The starting design is a nanobody posed against a porin from *Paraburkholderia xenovorans*, a member of a family of barrel-shaped outer-membrane proteins. Every structure and every gain or loss in binding described here is a computed inference, not a laboratory observation.

Target sequence: MQRQREYGAGVQYLFSKVKLSAMATDVRYDYLDHTSLHLDNFDVNASWFVTPTLALSTGYVYTSGRYGGYNLAPHWNMVQAGVDYFLSKRTDVYLFADYQHAHSATADVYVYSPSNSENQTVVVAGIRHKF
Starting design: EVQLQASGGGLVQPGGSLRLSCAASGIIFGFNMASWYRQAPGKQREVVATIISSGDTKYQDSVEGRFTISRDMAKNTVYLQMNSLKPEDTAVYFCNALVAGRRPELYWGQGTQVTVSS

A model of the two together, with the target as the first chain:
């Protein structure tokens, strides 16, 4: 039977128009064939509410994983930034960018070992309307 | 809110092929990892294939060489190409994904039925 367990702690501080936050989580997914995924996630974020209609944000996320049964240890480093502009209380437009470096190695190999890696950049723009 | 939609199932004869799709809706920055699972009647759900954003893939022994997991980053979609299908592959197929973002989260899609019979 598959199980999911999650533990986390975080802090958040609002200083004038700036919100700072940090979060750490530990998540485990147990699969039916004795495989599992264990993730540790560390997230720091800053949001600046420049005006009531304009918010800027930036963040850094580190995710470390161990994929049991497949002998893989994936890692992700991500930097993100975004702007959110409210046209009204119900409508906003946004632009967010995320750069991620993905790296994996075998879980049973010492410090210096071959690994696969990939960089990804994603940019999302959109409009959101609440009816 | 992110939703995953699995599709592409159907009825096919032994030796045939199907391509399953798992598409994300909503605002996402891509997948850190995605997997296909299957569940036959009366059996436990099992992992079939996994792809990690580093490029690594893994397969269940019974499908290696016949199934290929892949992704299309522009469409935020993960695929499972299933070739040389056998009656034993008959199951409901589910996808999940660890969606990239400020707080990576695991999402599950609805299942799609694959039936392999003559």
């Amino acid at each position: 039977m598959q199980r999911q367990r999650e533990y986390g702690a975080g802090v958040q501080y609002l200083f004038s128009k700036v919100k700072l936050s940090a979060m750490a989580t530990d998540v485990r997914y147990d699969y039916l064939d004795h495989t599992s995924l264990h993730l540790d996630n560390f997230d720091v974020n800053a949001s600046w509410f420049v005006t009531p209609t304009l918010a800027l944000s930036t963040g850094y996320v580190y995710t470390s994983g161990r994929y049991g049964g497949y002998n893989l240890a994936p890692h992700w480093n991500m930097v993100q930034a975004g702007v959110d502009y409210f046209l009204s209380k119900r409508t906003d437009v946004y632009l967010f960018a995320d750069y991620q470096h993905a790296h994996s190695a075998t879980a049973d190999v010492y410090v210096y070992s071959p690994s696969n890696s990939e960089n990804q950049t994603v940019v999302v723009a959109g409009i959101r309307h609440k009816f | 809110e992110v939703q995953l939609q699995a599709s592409g199932g159907g009825l096919v004869q032994p030796g045939g092929s199907l391509r399953l799709s798992c598409a994300a809706s909503g605002i996402i920055f891509g997948f850190n990892m995605a997997s296909w699972y299957r569940q036959a009647p009366g059996k436990q759900r099992e992992v079939v294939a996994t792809i990690i954003s580093s490029g690594d893939t893994k397969y269940q022994d019974s499908v290696e060489g016949r199934f290929t997991i892949s992704r299309d980053m522009a469409k935020n979609t993960v695929y499972l190409q299933m070739n040389s299908l056998k009656p034993e592959d008959t199951a409901v197929y589910f996808c999940n994904a660890l969606v990239a973002g400020r707080r990576p989260e695991l999402y599950w899609g609805q299942g799609t039925q694959v039936t392999v019979s003559s």

Residues are numbered sequentially along each chain, not by an antibody numbering scheme. The nanobody sits mostly on the porin's strands, with a few loop residues at the edge. In its CDR1, F29 rests against the target's D98, V122 and V124, while N32 touches W76 and hydrogen-bonds to Q100. In CDR2, I52 meets L72 and P74, S54 and D56 hydrogen-bond around S104 and N116, and K58 lies along Y70 and L72. In CDR3, L98 covers L39 and W76, R102 forms a salt bridge with D43, and L106 leans on Y29. The surface is mixed: greasy and aromatic patches beside polar ones. Each design below is compared with the working design, the best one so far.

The first design carries L98E and R103Y, both in CDR3, and is a worse predicted binder, so the starting design remains the working design. L98 had been resting on the target's L39 and W76, and R103 only grazed M23 and D43. Neither new side chain can be placed with confidence. A charged glutamate probably suits the greasy L39 and W76 poorly, but the two substitutions can't be separated.

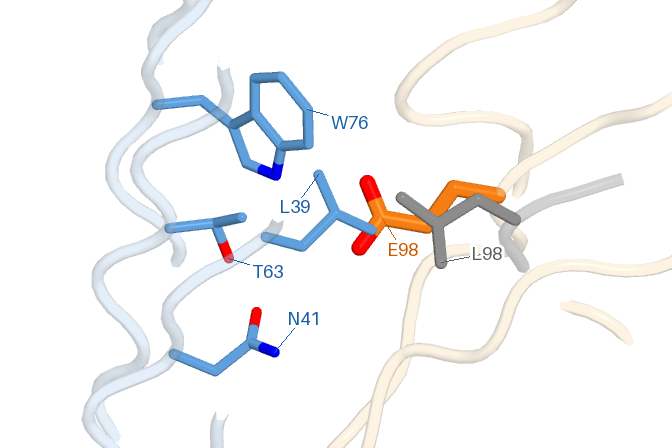
L98E in close-up, with the old side chain gray, the new one orange, and the target's L39, N41, T63 and W76 blue. The close-ups each come from a single predicted structure, whose polar contacts are dashed; the discussion ignores those that don't recur across predictions.

Next come F31P in CDR1 with A100P and L106D in CDR3; together they are expected to reduce affinity, and the working design stays. F31 had no lasting contact with the target, A100 brushed Q100, and L106 lay against Y29. The new positions are uncertain in the model. Aspartate offers no greasy surface to replace leucine's against Y29, which may be part of the cost.

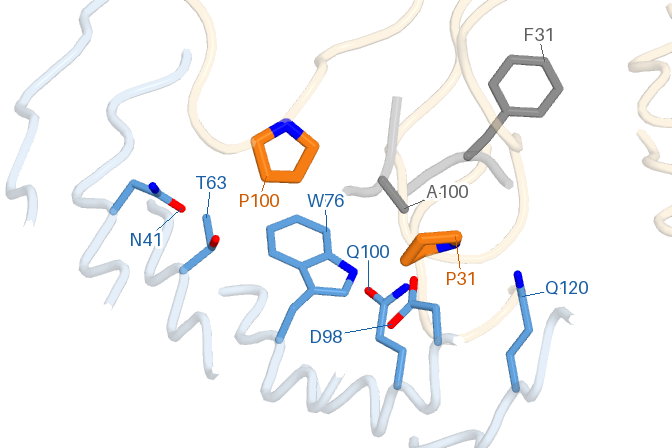
A100P and F31P, with the variant laid onto the earlier design's pose, near the target's N41, T63, W76, D98, Q100 and Q120.

Three neighbors in CDR3 change in the following design, R102Y, R103Y and P104N, and it ranks worse than the working design, which is kept. R102 had hydrogen-bonded to the target's S21, touched D43 and N45, and paired its charge with D43. R103 and P104 made only light contacts. Uncharged tyrosine can't keep that salt bridge, but with three substitutions and no reliable placement for any of them, the cause stays open.

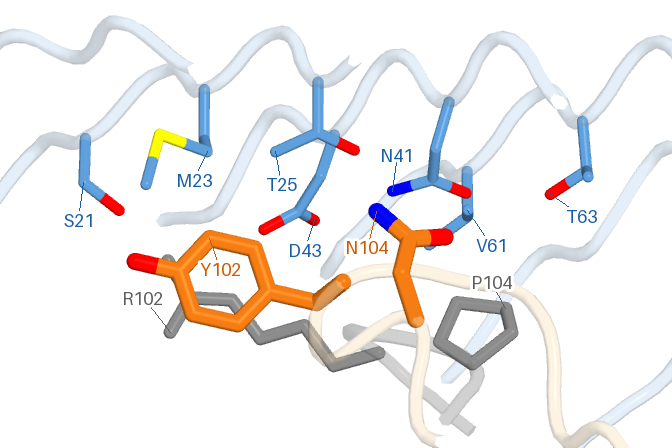
R102Y and P104N, with the variant laid onto the earlier design's pose, near the target's S21, M23, T25, N41, D43, V61 and T63.

With M33I in CDR1 and G55L in CDR2, the modelled interaction gets weaker, and the working design is unchanged. M33 had been set against the target's L37 and Y67, while G55 made slight contact with E118. Isoleucine is greasy, as methionine is, so a loss of greasy character doesn't account for the result. The model gives no dependable position for either new side chain, and the contacts leave the drop unexplained.

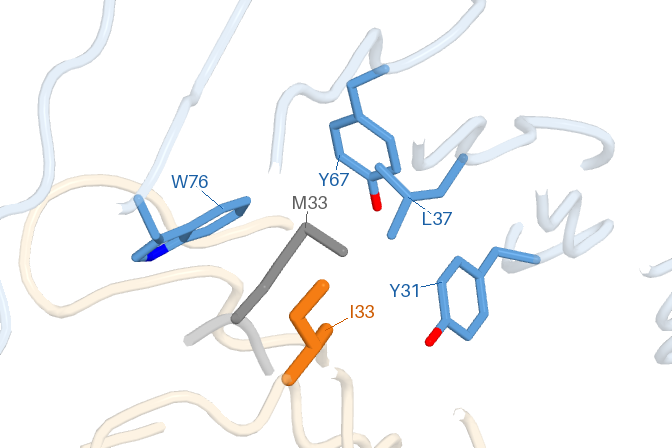
M33I in close-up, with the target's Y31, L37, Y67 and W76.

F29V, S54D and A100I arrive together in the next design, which is predicted to bind better and becomes the working design. V29 touches only V122, less than F29 did. D54 keeps S54's contacts with A102 and H103, adds N116 and S117, and hydrogen-bonds to both the side chain and the backbone of S104. I100 now reaches T63, W76 and M78, where A100 barely met Q100. The larger side chains at 54 and 100 plausibly help by covering more of the target, though no single substitution can claim the gain.

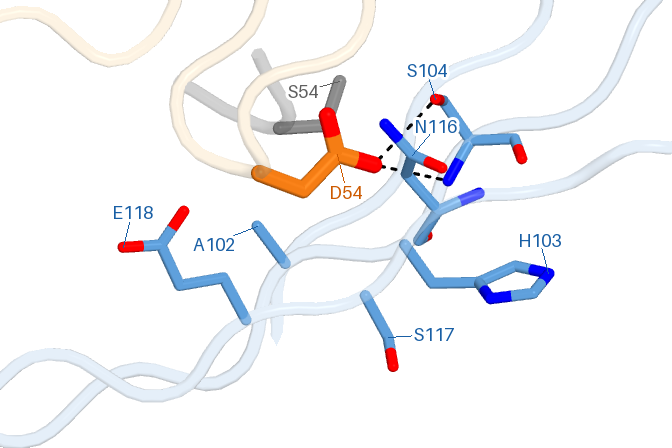
S54D in close-up, with the target's A102, H103, S104, N116, S117 and E118.

I28V is now paired with D54S, which restores the starting serine at position 54, and this design is a far worse predicted binder; the working design holds. I28 had rested on the target's V124, and D54 had its hydrogen bonds to S104 along with contacts to A102, H103, N116 and S117. The replacements have no trustworthy pose. Serine is smaller and uncharged, so it may not match aspartate's hold on this polar patch, but I28V could share the blame.

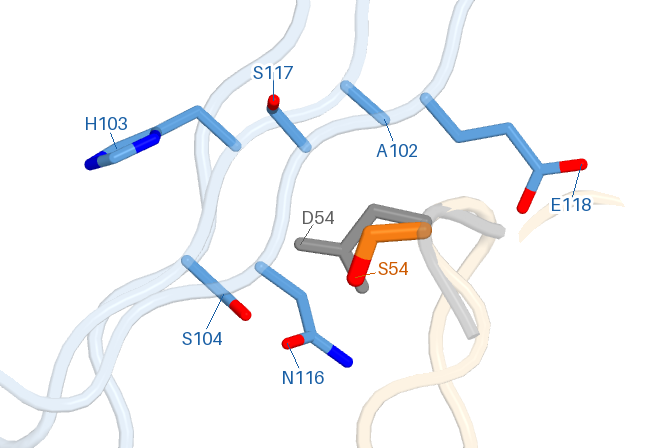
D54S, with the variant laid onto the earlier design's pose, near the target's A102, H103, S104, N116, S117 and E118.

The combination of D56A, R102H and L106Y is predicted to destabilize the complex strongly, so it is not carried forward. D56 had hydrogen-bonded to S104 and touched N116. R102 held D43 by a salt bridge and also hydrogen-bonded to S21, and L106 lay against Y29 and Y31. None of the three new side chains is placed convincingly. Alanine has no polar group to replace aspartate's hydrogen bond, which is one likely cost among several possible ones.

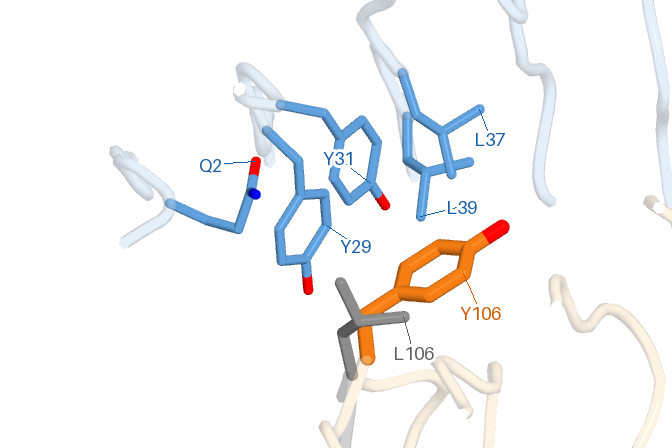
L106Y in close-up, with the target's Q2, Y29, Y31, L37 and L39.

K58A, L98Q and L106W make up the next design, and its predicted affinity falls sharply; the working design stays in place. K58 had lain along Y70 and L72, with its backbone hydrogen-bonded to Y70, while L98 covered L39 and W76 and L106 met the two tyrosines, Y29 and Y31. The model can't settle where the new side chains go. Glutamine is polar, probably a poor match for the greasy contacts of L98, yet the effect of each substitution remains hidden.

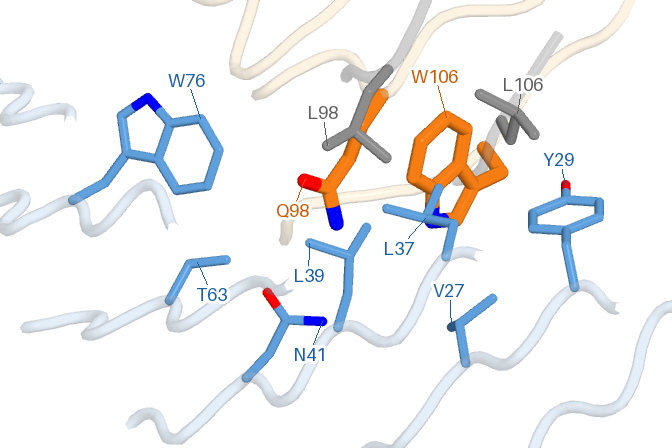
L106W and L98Q in close-up, with the target's V27, Y29, L37, L39, N41, T63 and W76.

N32Y in CDR1 joins L106F in CDR3, and the pair ranks far worse, leaving the working design as it was. N32 had touched the target's W76 and hydrogen-bonded to Q100; L106 had its place on Y29 and Y31. Neither replacement settles into a reliable position. Tyrosine is much larger than asparagine and may not fit in the same space, though L106F may matter just as much.

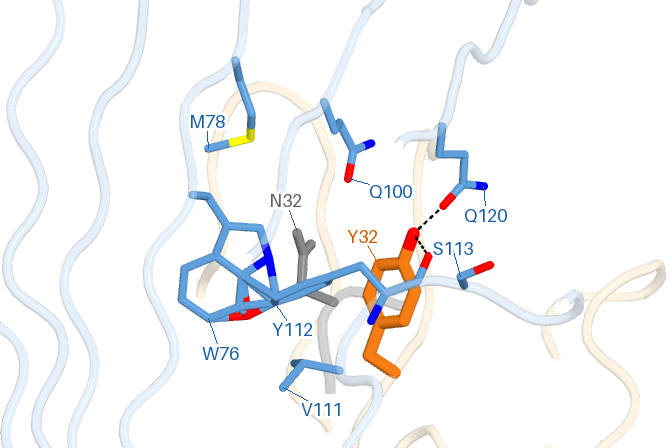
N32Y in close-up, with the target's W76, M78, Q100, V111, Y112, S113 and Q120.

The next design tries I28V again, this time with L106T, and it is expected to reduce affinity by a large margin. The working design survives. I28 had met V124, and L106 had met Y29 and Y31. Both new poses are doubtful. Threonine is smaller and more polar than leucine, so it likely offers the tyrosines less greasy surface, but I28V prevents a clean reading.

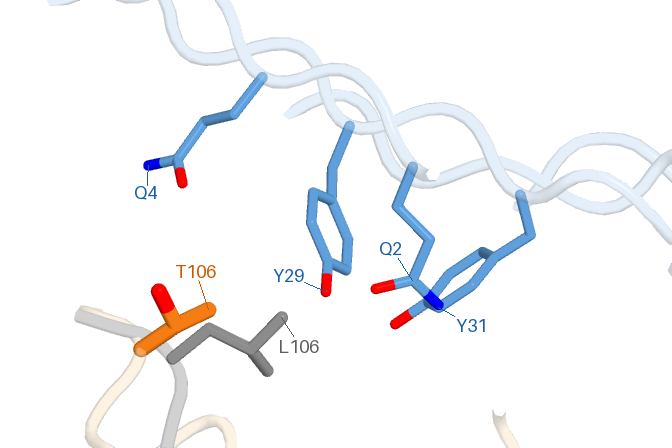
L106T in close-up, with the target's Q2, Q4, Y29 and Y31.

D56H stands alone in this design, and it is a worse predicted binder, so aspartate stays at 56. H56 still touches S104 and N116 but loses D56's hydrogen bond to S104. Nearby in the nanobody, A49 loses a backbone hydrogen bond to Y70, and T50 loses its contact with the same residue. The missing hydrogen bonds plausibly explain the weaker prediction.

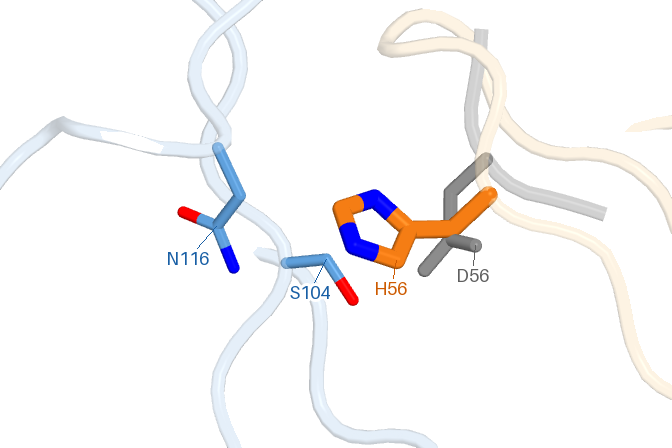
D56H in close-up, with the target's S104 and N116.

M33A, another single substitution, is expected to enhance affinity and enters the working design. M33 had touched L37, Y67 and W76; A33 touches only W76. Elsewhere, I52 gains Y67 and V47 gains T35, while Y37 loses a hydrogen bond to Y67 and L106 loses Y31. Since the alanine itself makes fewer contacts, its benefit may come from its small size, which could leave room for neighbors such as I52.

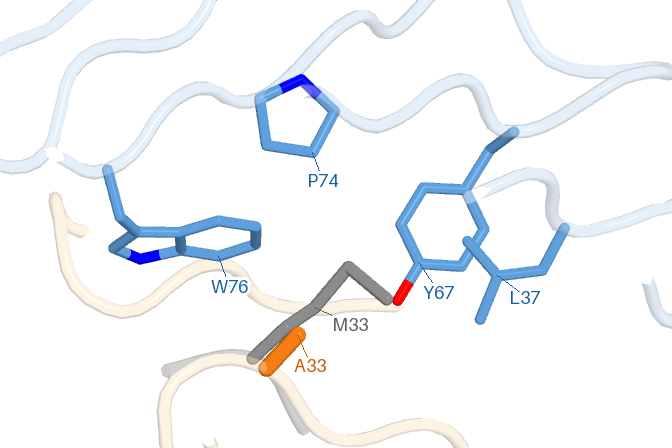
M33A in close-up, with the target's L37, Y67, P74 and W76.

V29F, which brings back the starting phenylalanine, comes with G55Y, and the modelled interaction gets much weaker; the working design is retained. F29 actually touches more of the target than V29, meeting F96, D98, V122 and V124 rather than V122 alone. Y55 finds no lasting contact. Meanwhile, Y37 loses Y31, V47 loses T35 and I52 loses Y67. Those losses may outweigh the gain at 29, but which of the two bulky substitutions causes them is unclear.

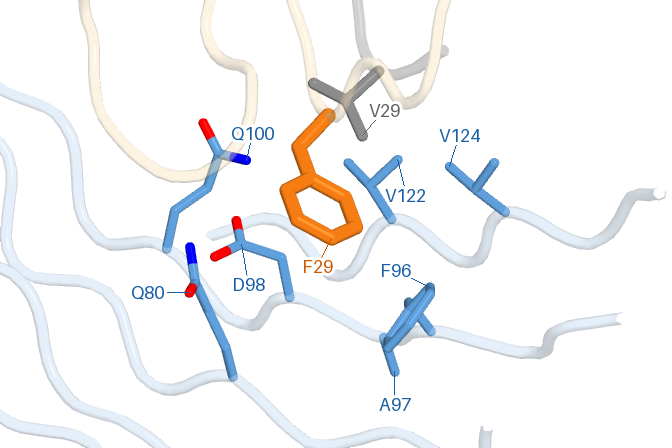
V29F in close-up, with the target's Q80, F96, A97, D98, Q100, V122 and V124.

D56H returns, now with G101I in CDR3, and the pair is predicted to stabilize the complex, becoming part of the working design. H56 touches L72, S104 and N116 and hydrogen-bonds to N116. I101 keeps the backbone hydrogen bond to Q80 that G101 made and adds a contact with F96. Glycine has no side chain to offer there, so the greasy isoleucine plausibly contributes. D56H alone ranked worse earlier, but A33 was not yet present then, so the credit can't be assigned firmly.

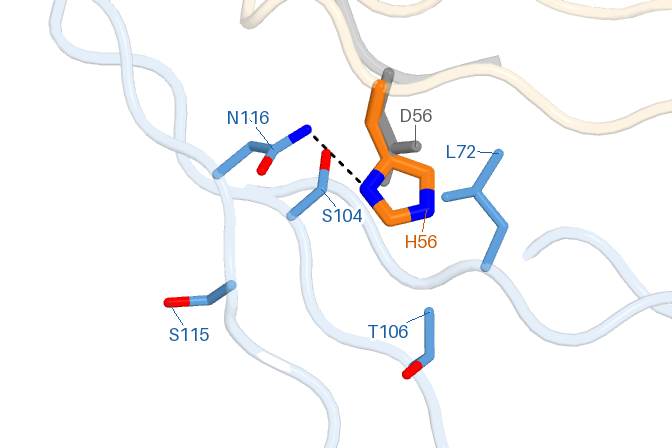
D56H in close-up, with the target's L72, S104, T106, S115 and N116.

I52M, in CDR2, ranks worse than the working design and is left behind. M52 keeps all of I52's contacts, with Y67, L72 and P74, and even adds W76. The local picture therefore doesn't explain the result. The framework does lose ground: E46 no longer touches D33, and V47 gives up its backbone hydrogen bond to D33 and its contact with T35. Those losses may be the reason.

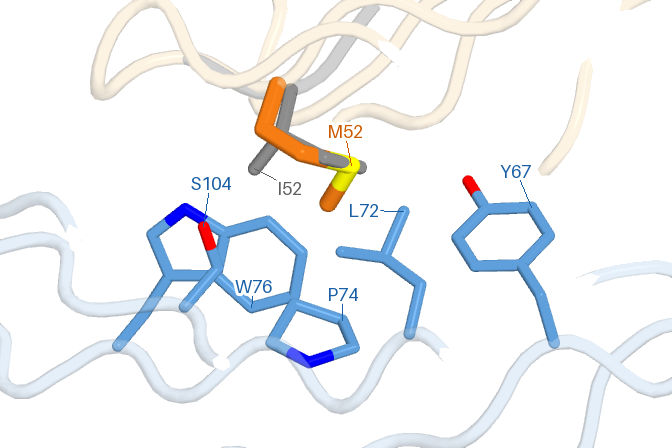
I52M in close-up, with the target's Y67, L72, P74, W76 and S104.

T57A and Y59R in CDR2 are combined with L98V in CDR3, and the result is a far worse predicted binder, so the working design doesn't change. Position 57 has no lasting contact before or after, and R59 only grazes Y70 where Y59 had nothing steady. V98 keeps L39 but loses W76, and I52 loses Y67. Valine is smaller than leucine, which probably explains the lost reach to W76.

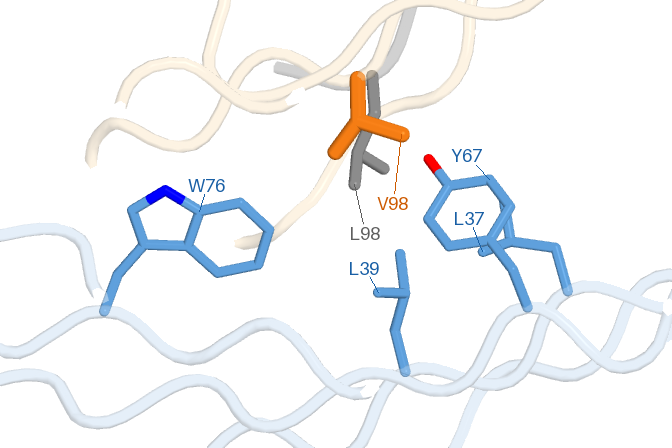
L98V in close-up, with the target's L37, L39, Y67 and W76.

R102L, tried alone, leaves predicted affinity about the same, and the working design keeps its arginine. L102 loses the contact and salt bridge with D43 but still touches N45, and its backbone hydrogen-bonds to N41 and Q80. Farther away, I27 and V29 gain backbone hydrogen bonds with A125 and V123, while N32 loses its hydrogen bond to Q100. The lost charge pairing may be offset by such gains.

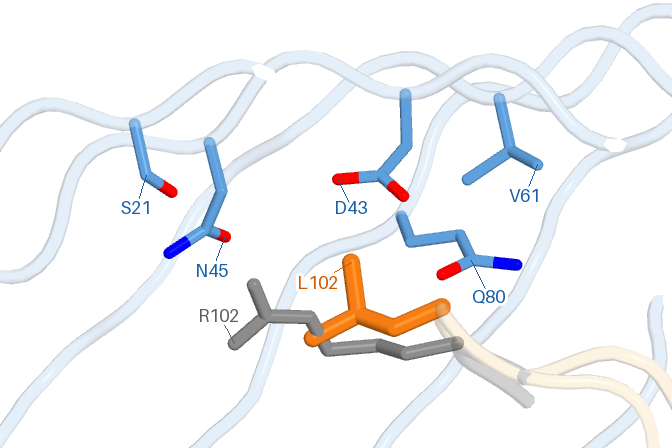
R102L in close-up, with the target's S21, D43, N45, V61 and Q80.

T57A and Y59R come back without L98V, and this design ranks level with the working design, which again stays as it is. A57 makes no steady contact, and R59 only skims Y70, so little changes at the interface. The comparison is useful: the same two substitutions were part of a much worse design when L98V was present, which points to L98V as the source of that drop.

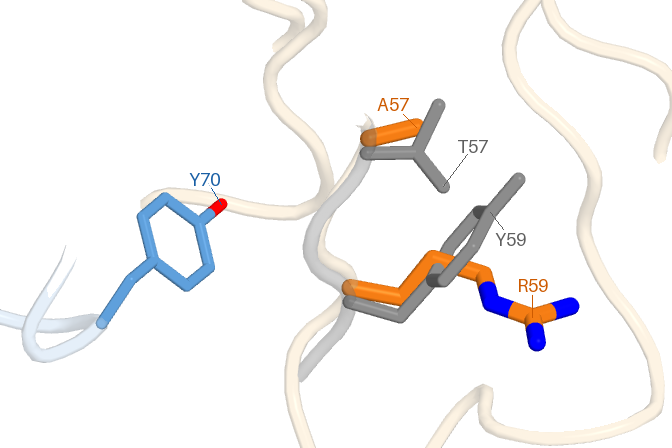
Y59R and T57A in close-up, with the target's Y70.

The overall best is therefore the working design that gained D56H and G101I. It differs from the start by F29V, M33A, S54D, D56H, A100I and G101I, and it is predicted to be a far better binder than the starting design, with moderate confidence in the modelled interface.

Final design: EVQLQASGGGLVQPGGSLRLSCAASGIIVGFNAASWYRQAPGKQREVVATIISDGHTKYQDSVEGRFTISRDMAKNTVYLQMNSLKPEDTAVYFCNALVIIRRPELYWGQGTQVTVSS

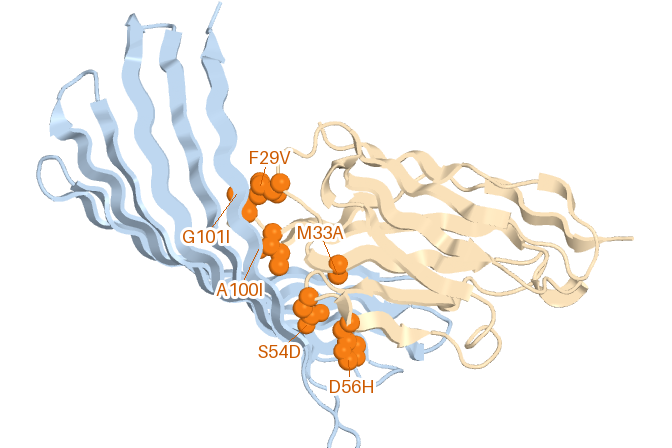
The whole final complex, with the target pale blue, the binder pale orange, and the side chains that differ from the start shown as orange spheres.

What does this target want from a binder? The predictions favor greasy side chains from CDR3 against its strands. L98, on L39 and W76, is the clearest case: glutamate, glutamine and valine all appear in worse designs, and the valine result can be traced to that position. I100, on T63, W76 and M78, and I101, on F96, appear in improved designs, though always in company. Leucine at 106, near Y29, also looks worth keeping. Aspartate, threonine and three aromatic residues all came with losses there, but never alone.

The polar patch around S104 and N116 favors side chains that can hydrogen-bond. D54 fits this well, though its evidence comes from combined substitutions. Histidine at 56 depends on its surroundings: it ranks worse alone in an earlier working design and better later, alongside I101 and with A33 already present.

Size matters as much as chemistry. Small alanine at 33 is favored on its own, and I52 is preferred to methionine even though methionine touches more of the target. Bulk at 29 or 55 is a risk, but those effects were not separated. R102 can pair with D43, yet leucine ranks about level, so that charge seems optional. Positions 57 and 59 appear to matter little, at least for the pair tried. The predictions favor keeping L98, avoiding charge or lost bulk there, and judging each substitution by what it does to its neighbors as well as by its own contacts.